# Interface mutations in a nanobody against a Dysgonomonas HD domain-containing protein

A histidine with an aspartate beside it marked one end of a largely helical site on the target, an HD domain-containing protein from Dysgonomonas. All structures and binding effects described here were computed, and none was measured.

Target sequence: MIWQLTKDKSWASIERQFSWVAEMKYVEQHKIHHAEGNVAIHTQMVLEEILKLSSFQNLDEQDKEILWAAALMHDIEKRSSSVI

Starting nanobody: QVQLVESGGGLVQAGGSLRLSCAASRSGLTVFLMGWYRQAPGKQRELVADISSTGNIKYADSVKGRFTIARDNAKNTAYLQMNSLKPEDTAVYYCNALILSDYVQELWGQGTQVTVSS

Here is the predicted structure of the unmutated complex.
Amino acid sequence: MIWQLTKDKSWASIERQFSWVAEMKYVEQHKIHHAEGNVAIHTQMVLEEILKLSSFQNLDEQDKEILWAAALMHDIEKRSSSVI
Amino acid sequence: QVQLVESGGGLVQAGGSLRLSCAASRSGLTVFLMGWYRQAPGKQRELVADISSTGNIKYADSVKGRFTIARDNAKNTAYLQMNSLKPEDTAVYYCNALILSDYVQELWGQGTQVTVSS
């Protein structure tokens, strides 16, 4: 039995499940990262990129779930900084 | 920007021991996986051992019972204790890490030579 944040990991689904995911599109990225536009776009790109890493694919299923969740949440700190 | 700083290695007689270290060069990172691969001349690079942030460990069959991997999450450092070394353990050992900063990255160290003489 493994822990997972959610079963349905599509962006549309996690926006519905988590208000803090839905709010990401209103958070401006740091100037260096403006090419991505906002935190939601950046986060989606990060989640897509981890699927391409062989070291991610070789993780045990529990570790895959933990890394995916950590990547989804990695910009929570940026939300606080951007608001201030 | 982030580098893996490797230490340890060298020449040792069969039956001896060595300890490898690998540290991520920056604090404030989440390091999901750290480990070592090795490559002997004329052979493919192979996993030796790795350890995840949750403590899940994998070893190559050829090193089980002889090598022990551990990590210090506060220092973002992994250690590979290599005991009962054999000549067939002779290889370049490469530290490998999977980290999260602004991006998820796979990093490789420069490699360290381990030579086991008969």

Numbering runs sequentially along each chain, not by an antibody scheme. Each variant was compared with its parent, the best binder up to that point.

## L100→Y/D102→Y

In the binder's CDR3, L100 lay against target A70 and H74, while D102 formed backbone hydrogen bonds to target H42 and H74 and a salt bridge with K78. The predicted verdict was an impaired binder, and the parent was kept. No reliable pose emerged, although two added aromatic rings may have crowded the site.

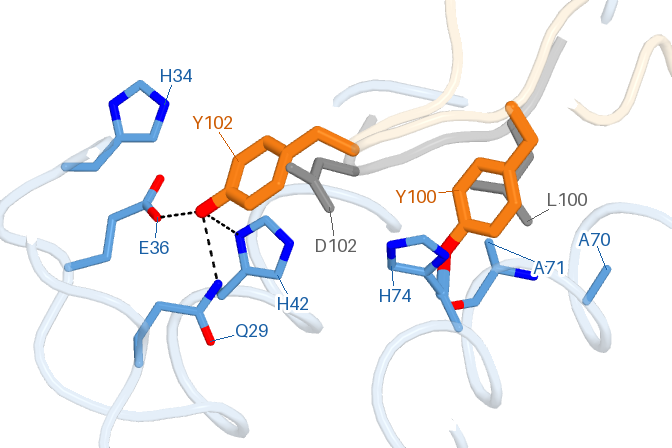
L100→Y/D102→Y, with old side chains in gray, new ones in orange and target residues, including H42, A70 and H74, in blue. These views use one predicted model apiece and draw its polar contacts as dashes; only those that persist from model to model count as bonds in the text.

## F32→W/L33→R

In CDR1, F32 touched target I66, L67 and A70, and L33 touched target L59. The computational call was that binding went down, so the parent stayed. The model could not place this variant with confidence. Either a larger ring or a charge could have suited this nonpolar surface poorly.

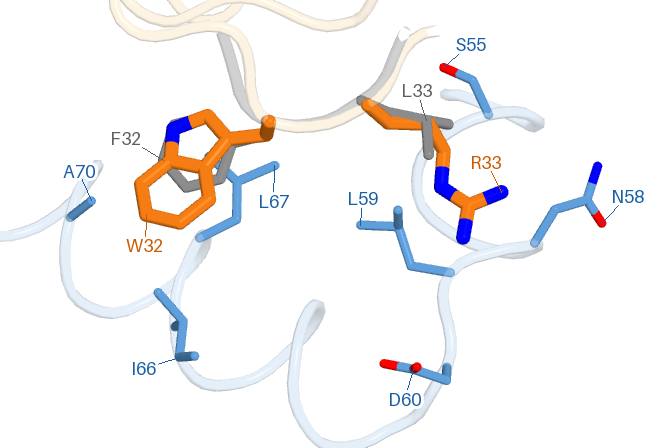
F32→W/L33→R near target L59, I66, L67 and A70.

## L100→S/D102→N

These mutations replaced the leucine resting on target A70 and H74 and the aspartate paired with target K78. Predicted affinity was classed as compromised, and neither was retained. The new contacts were uncertain, but serine was plausibly too short to replace leucine's packing.

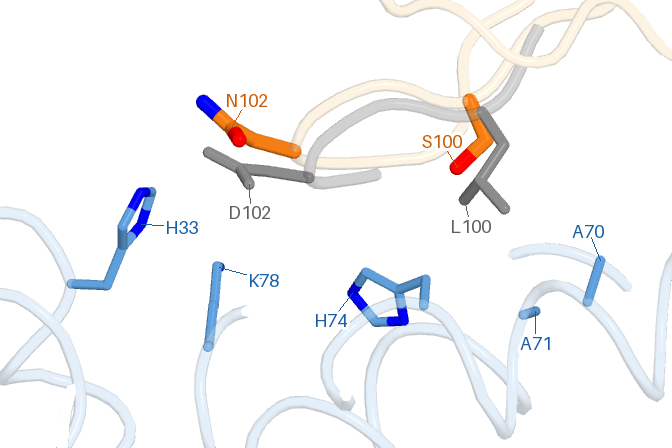
L100→S/D102→N laid onto the parent's pose, with target A70, H74 and K78.

## L98→Y/E106→D

The binder was altered at CDR3 residues L98, which contacted target S55 and L67, and E106, which hydrogen-bonded to target S55. Its modelled grip loosened, and the parent stood. No dependable structure was obtained; tyrosine may have been too bulky, or aspartate too short.

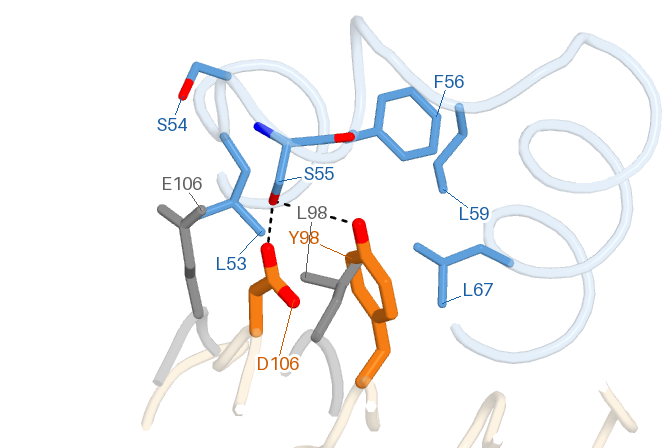
L98→Y/E106→D near target S55 and L67.

## L100→D/S101→R

Binder L100 covered target A70 and H74, whereas S101 only grazed that histidine. With both mutations in place, predicted binding was far weaker than for the parent, which was kept. The pose was unresolved, but burying a short carboxylate against the target's alanine would probably be costly.

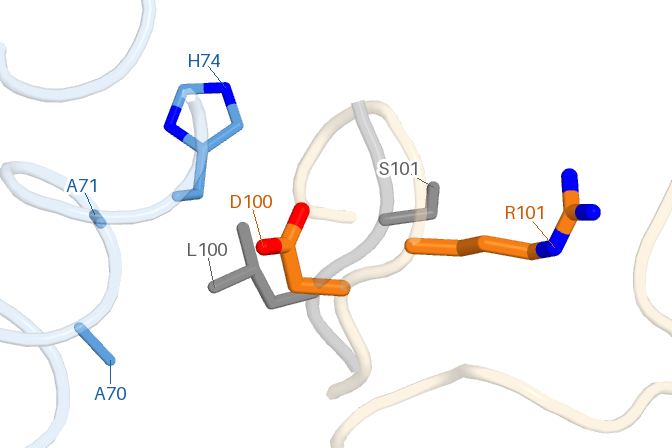
L100→D/S101→R laid onto the parent's pose, with target A70, A71 and H74.

## L33→H/L98→N

Binder L33 rested on target L59, and binder L98 on target S55 and L67. Modeling suggested that the variant lost much of its affinity, and it was discarded. Although it had no trustworthy pose, exchanging two leucines for polar residues likely removed hydrophobic packing.

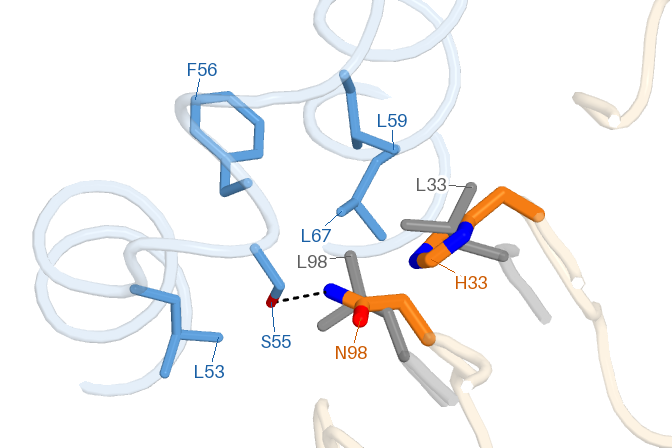
L33→H/L98→N near target S55, L59 and L67.

## T54→A/K58→R

In CDR2, T54 hydrogen-bonded to target D63, and K58 to the backbone of target N58. The computed verdict was impaired binding, leaving the parent in place. Contacts could not be assigned. Alanine lacks threonine's hydroxyl, a possible cause, but the arginine was not tested separately.

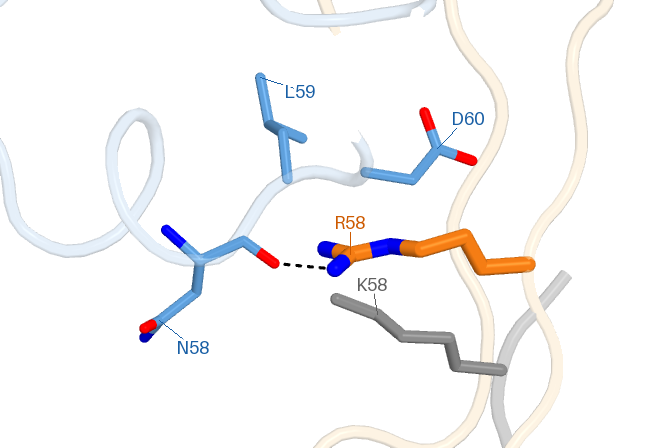
K58→R near target N58, L59 and D60.

## L33→V/V104→F

Binder L33 met target L59, while V104 in CDR3 sat against target I50 and L53. Binding was predicted to go down, and the pair was dropped. The geometry remained uncertain. Because both replacements were hydrophobic, size or shape presumably mattered at one or both positions.

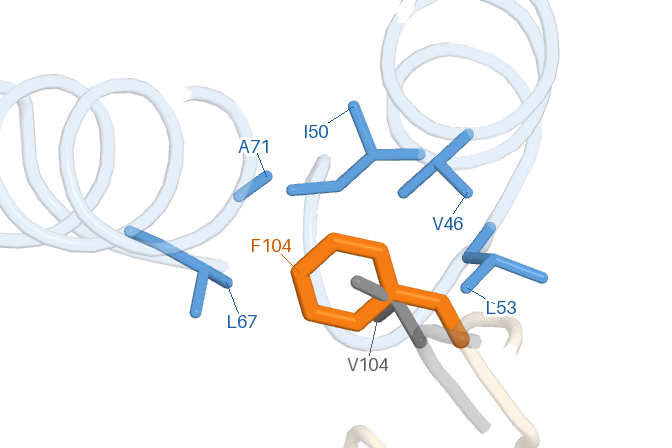
V104→F near target I50, L53 and L67.

## N56→R/V104→L

In the parent, CDR2 residue N56 hydrogen-bonded to target D60, and V104 contacted target I50 and L53. Computed affinity was severely compromised, so the parent remained. No convincing pose was found. Leucine may have fitted poorly in valine's place, though this pair could not separate its effect from the arginine's.

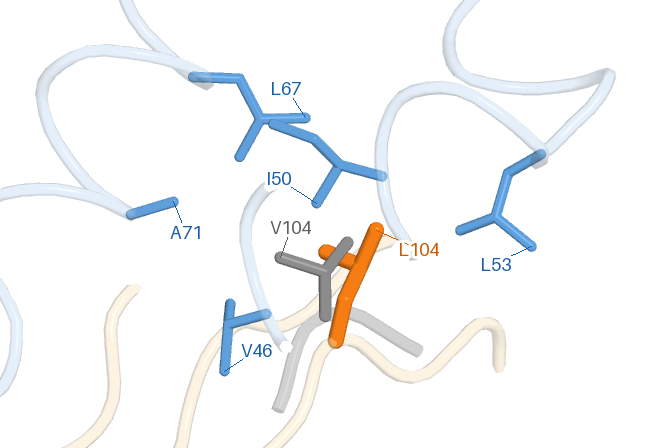
V104→L near target V46, I50 and L53.

## L100→F/Y103→P

The binder was changed at L100, which touched target A70 and H74, and at Y103, which leaned on target H42. Its predicted hold loosened, and neither mutation was carried forward. The model gave no firm placement. Proline could have distorted CDR3, or the rigid phenyl ring could have fitted badly.

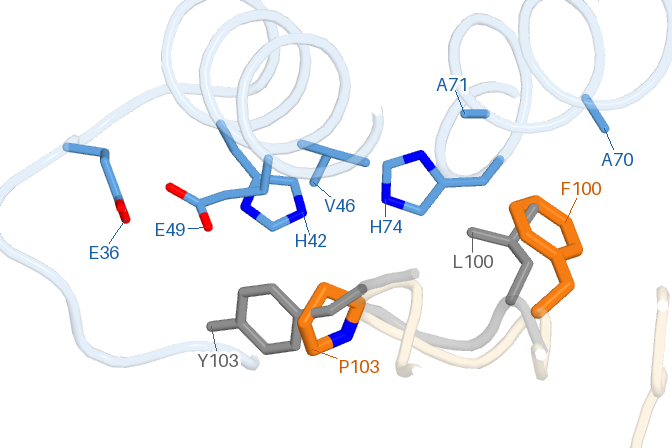
L100→F/Y103→P near target H42, A70 and H74.

## F32→L/L33→N

Binder F32 and L33 together covered target L59, I66, L67 and A70. With these mutations, binding was expected to be far weaker than for the parent, which was retained. No pose was well supported, but a polar asparagine opposite target L59 was a plausible liability.

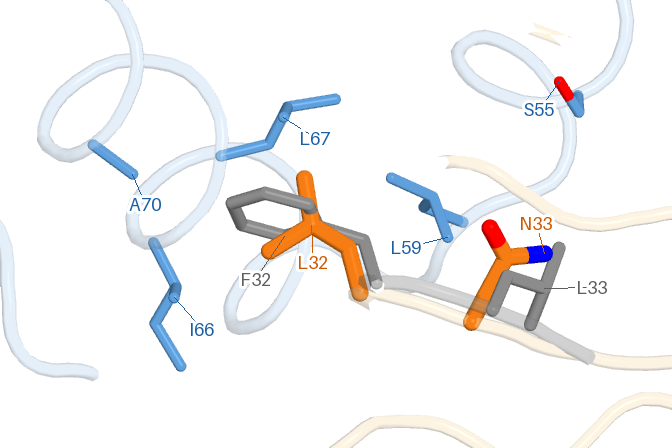
F32→L/L33→N near target L59, I66, L67 and A70.

## F32→H/S101→T

Binder F32 lay across target I66, L67 and A70, and S101 brushed target H74. Modeling suggested that the variant gained affinity, and it became the parent.

Binder H32 kept only the contact with target L67, while T101 still hardly reached target H74. These contacts did not explain the gain, and neither mutation could be credited alone.

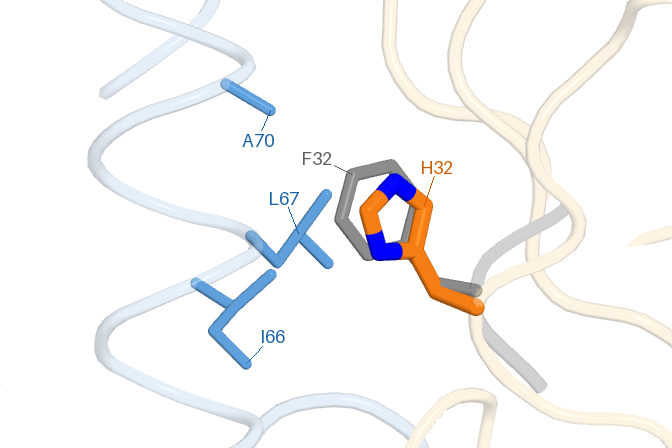
F32→H near target I66, L67 and A70.

## S53→K/N56→R

In the new parent's CDR2, S53 skimmed target D63, while N56 rested on target D60 and hydrogen-bonded to both aspartates. The predicted verdict was an equivalent binder, so the parent was unchanged.

Binder K53 made only marginal contact with target D63 and I66, and R56 packed against target D60 in a salt bridge. That ion pair may simply have offset the lost hydrogen bonds. The tolerance of R56 also pointed to V104→L as the earlier liability, although the backgrounds differed.

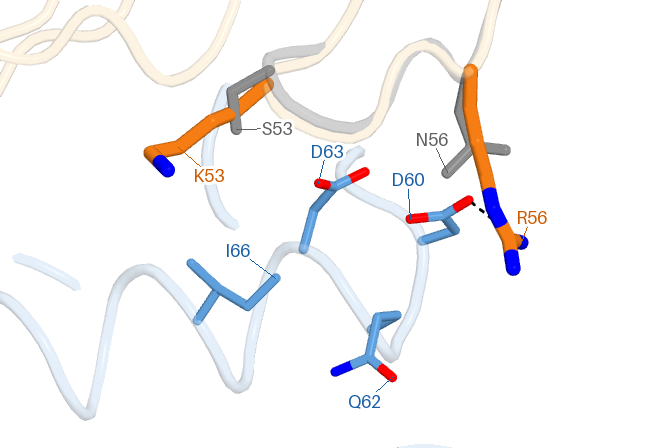
S53→K/N56→R near target D60, D63 and I66.

## N96→K/D102→R

Binder N96 had no consistent target contact. D102 made backbone hydrogen bonds to target H42 and H74, but in this parent its negative charge lay close to target D75. The computational call was that binding went up, and both mutations were carried forward.

Binder K96 hydrogen-bonded to target S55. R102 preserved the backbone bonds, formed a salt bridge with target D75, hydrogen-bonded to target Q29 and lay against target H33 and H42. Binder E106 also gained contacts with target L53 and S55. Turning charge repulsion into attraction probably helped, though the lysine may have contributed.

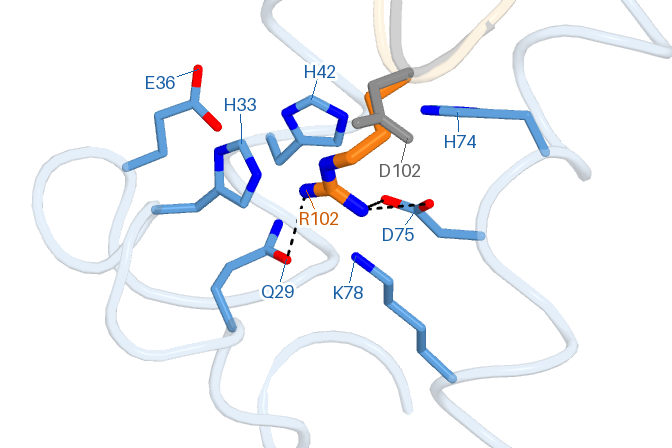
D102→R near target Q29, H33, H42, H74 and D75.

## S53→I/L100→R

Binder S53 now lacked a steady contact, whereas L100 touched target L67, A70, A71 and H74. Predicted affinity was classed as improved, and this variant became the parent.

Binder I53 only grazed target D63. R100 maintained the packing against target L67, A70 and A71 and hydrogen-bonded to H74. A backbone bond to that histidine shifted from binder R102 to T101, while V104 reached target L67 and E106 bonded to the backbone of target S54.

Arginine's flexible hydrocarbon stem can pack much as leucine does while its tip makes polar contacts. This may explain why it fared better than short or aromatic replacements, although none was tested alone.

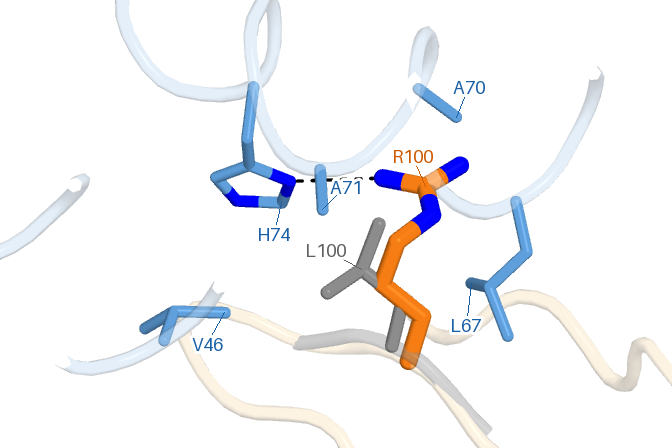
L100→R near target L67, A70, A71 and H74.

## L98→R/R100→N

The binder was altered at L98, which sat against target S55 and L67, and at R100, which spanned target L67, A70, A71 and H74. Its modelled grip loosened greatly, and the parent was kept. No reliable pose was available. Asparagine probably lacked the reach needed at position 100, and arginine at 98 may have buried a charge beside target L67.

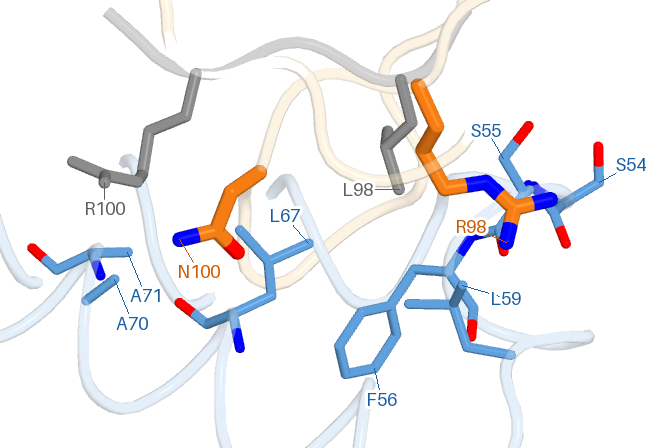
L98→R/R100→N laid onto the parent's pose, with target S55, L67, A70 and A71.

## The final design and the target's preferences

The best design carried F32→H/S53→I/N96→K/L100→R/S101→T/D102→R and was predicted to bind far better than the starting nanobody.

Final sequence: QVQLVESGGGLVQAGGSLRLSCAASRSGLTVHLMGWYRQAPGKQRELVADISITGNIKYADSVKGRFTIARDNAKNTAYLQMNSLKPEDTAVYYCKALIRTRYVQELWGQGTQVTVSS

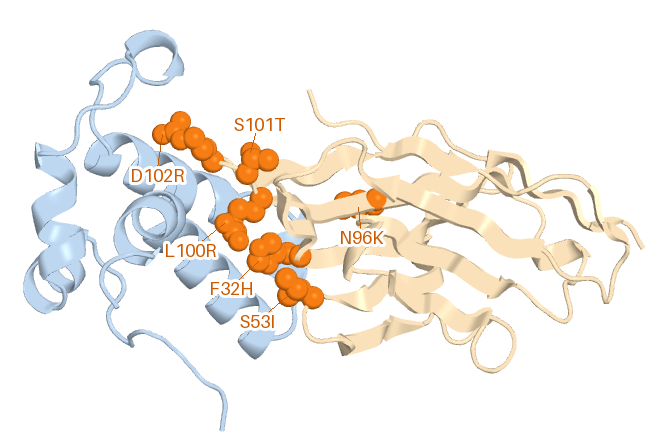
The final complex, with the target in pale blue, the binder in pale orange and side chains that differ from the start as orange spheres.

The predictions favored an interface carried mainly by CDR3. They preferred a long, flexible side chain at binder position 100, with arginine crossing target L67, A70 and A71 to bond with H74, and a positive residue at 102 facing target D75. Binder Y103 covered target H42, while K96 and E106 hydrogen-bonded to target S54 and S55.

On the nonpolar surface formed by target I50, L53, L59 and L67, the predictions favored keeping binder L33, L98 and V104, with histidine accepted at 32. In CDR2, the favored design kept the hydrogen-bond donors S52, T54 and N56 opposite target D60 and D63, and K58 at the backbone of target N58.

The predictions disfavored variants that replaced those three aliphatic residues, even conservatively, or put short polar or aromatic side chains at 100. Variants with alanine at 54, proline at 103 or aspartate at 106 also fared worse. Because all mutations came in pairs, each single-position preference remains an inference.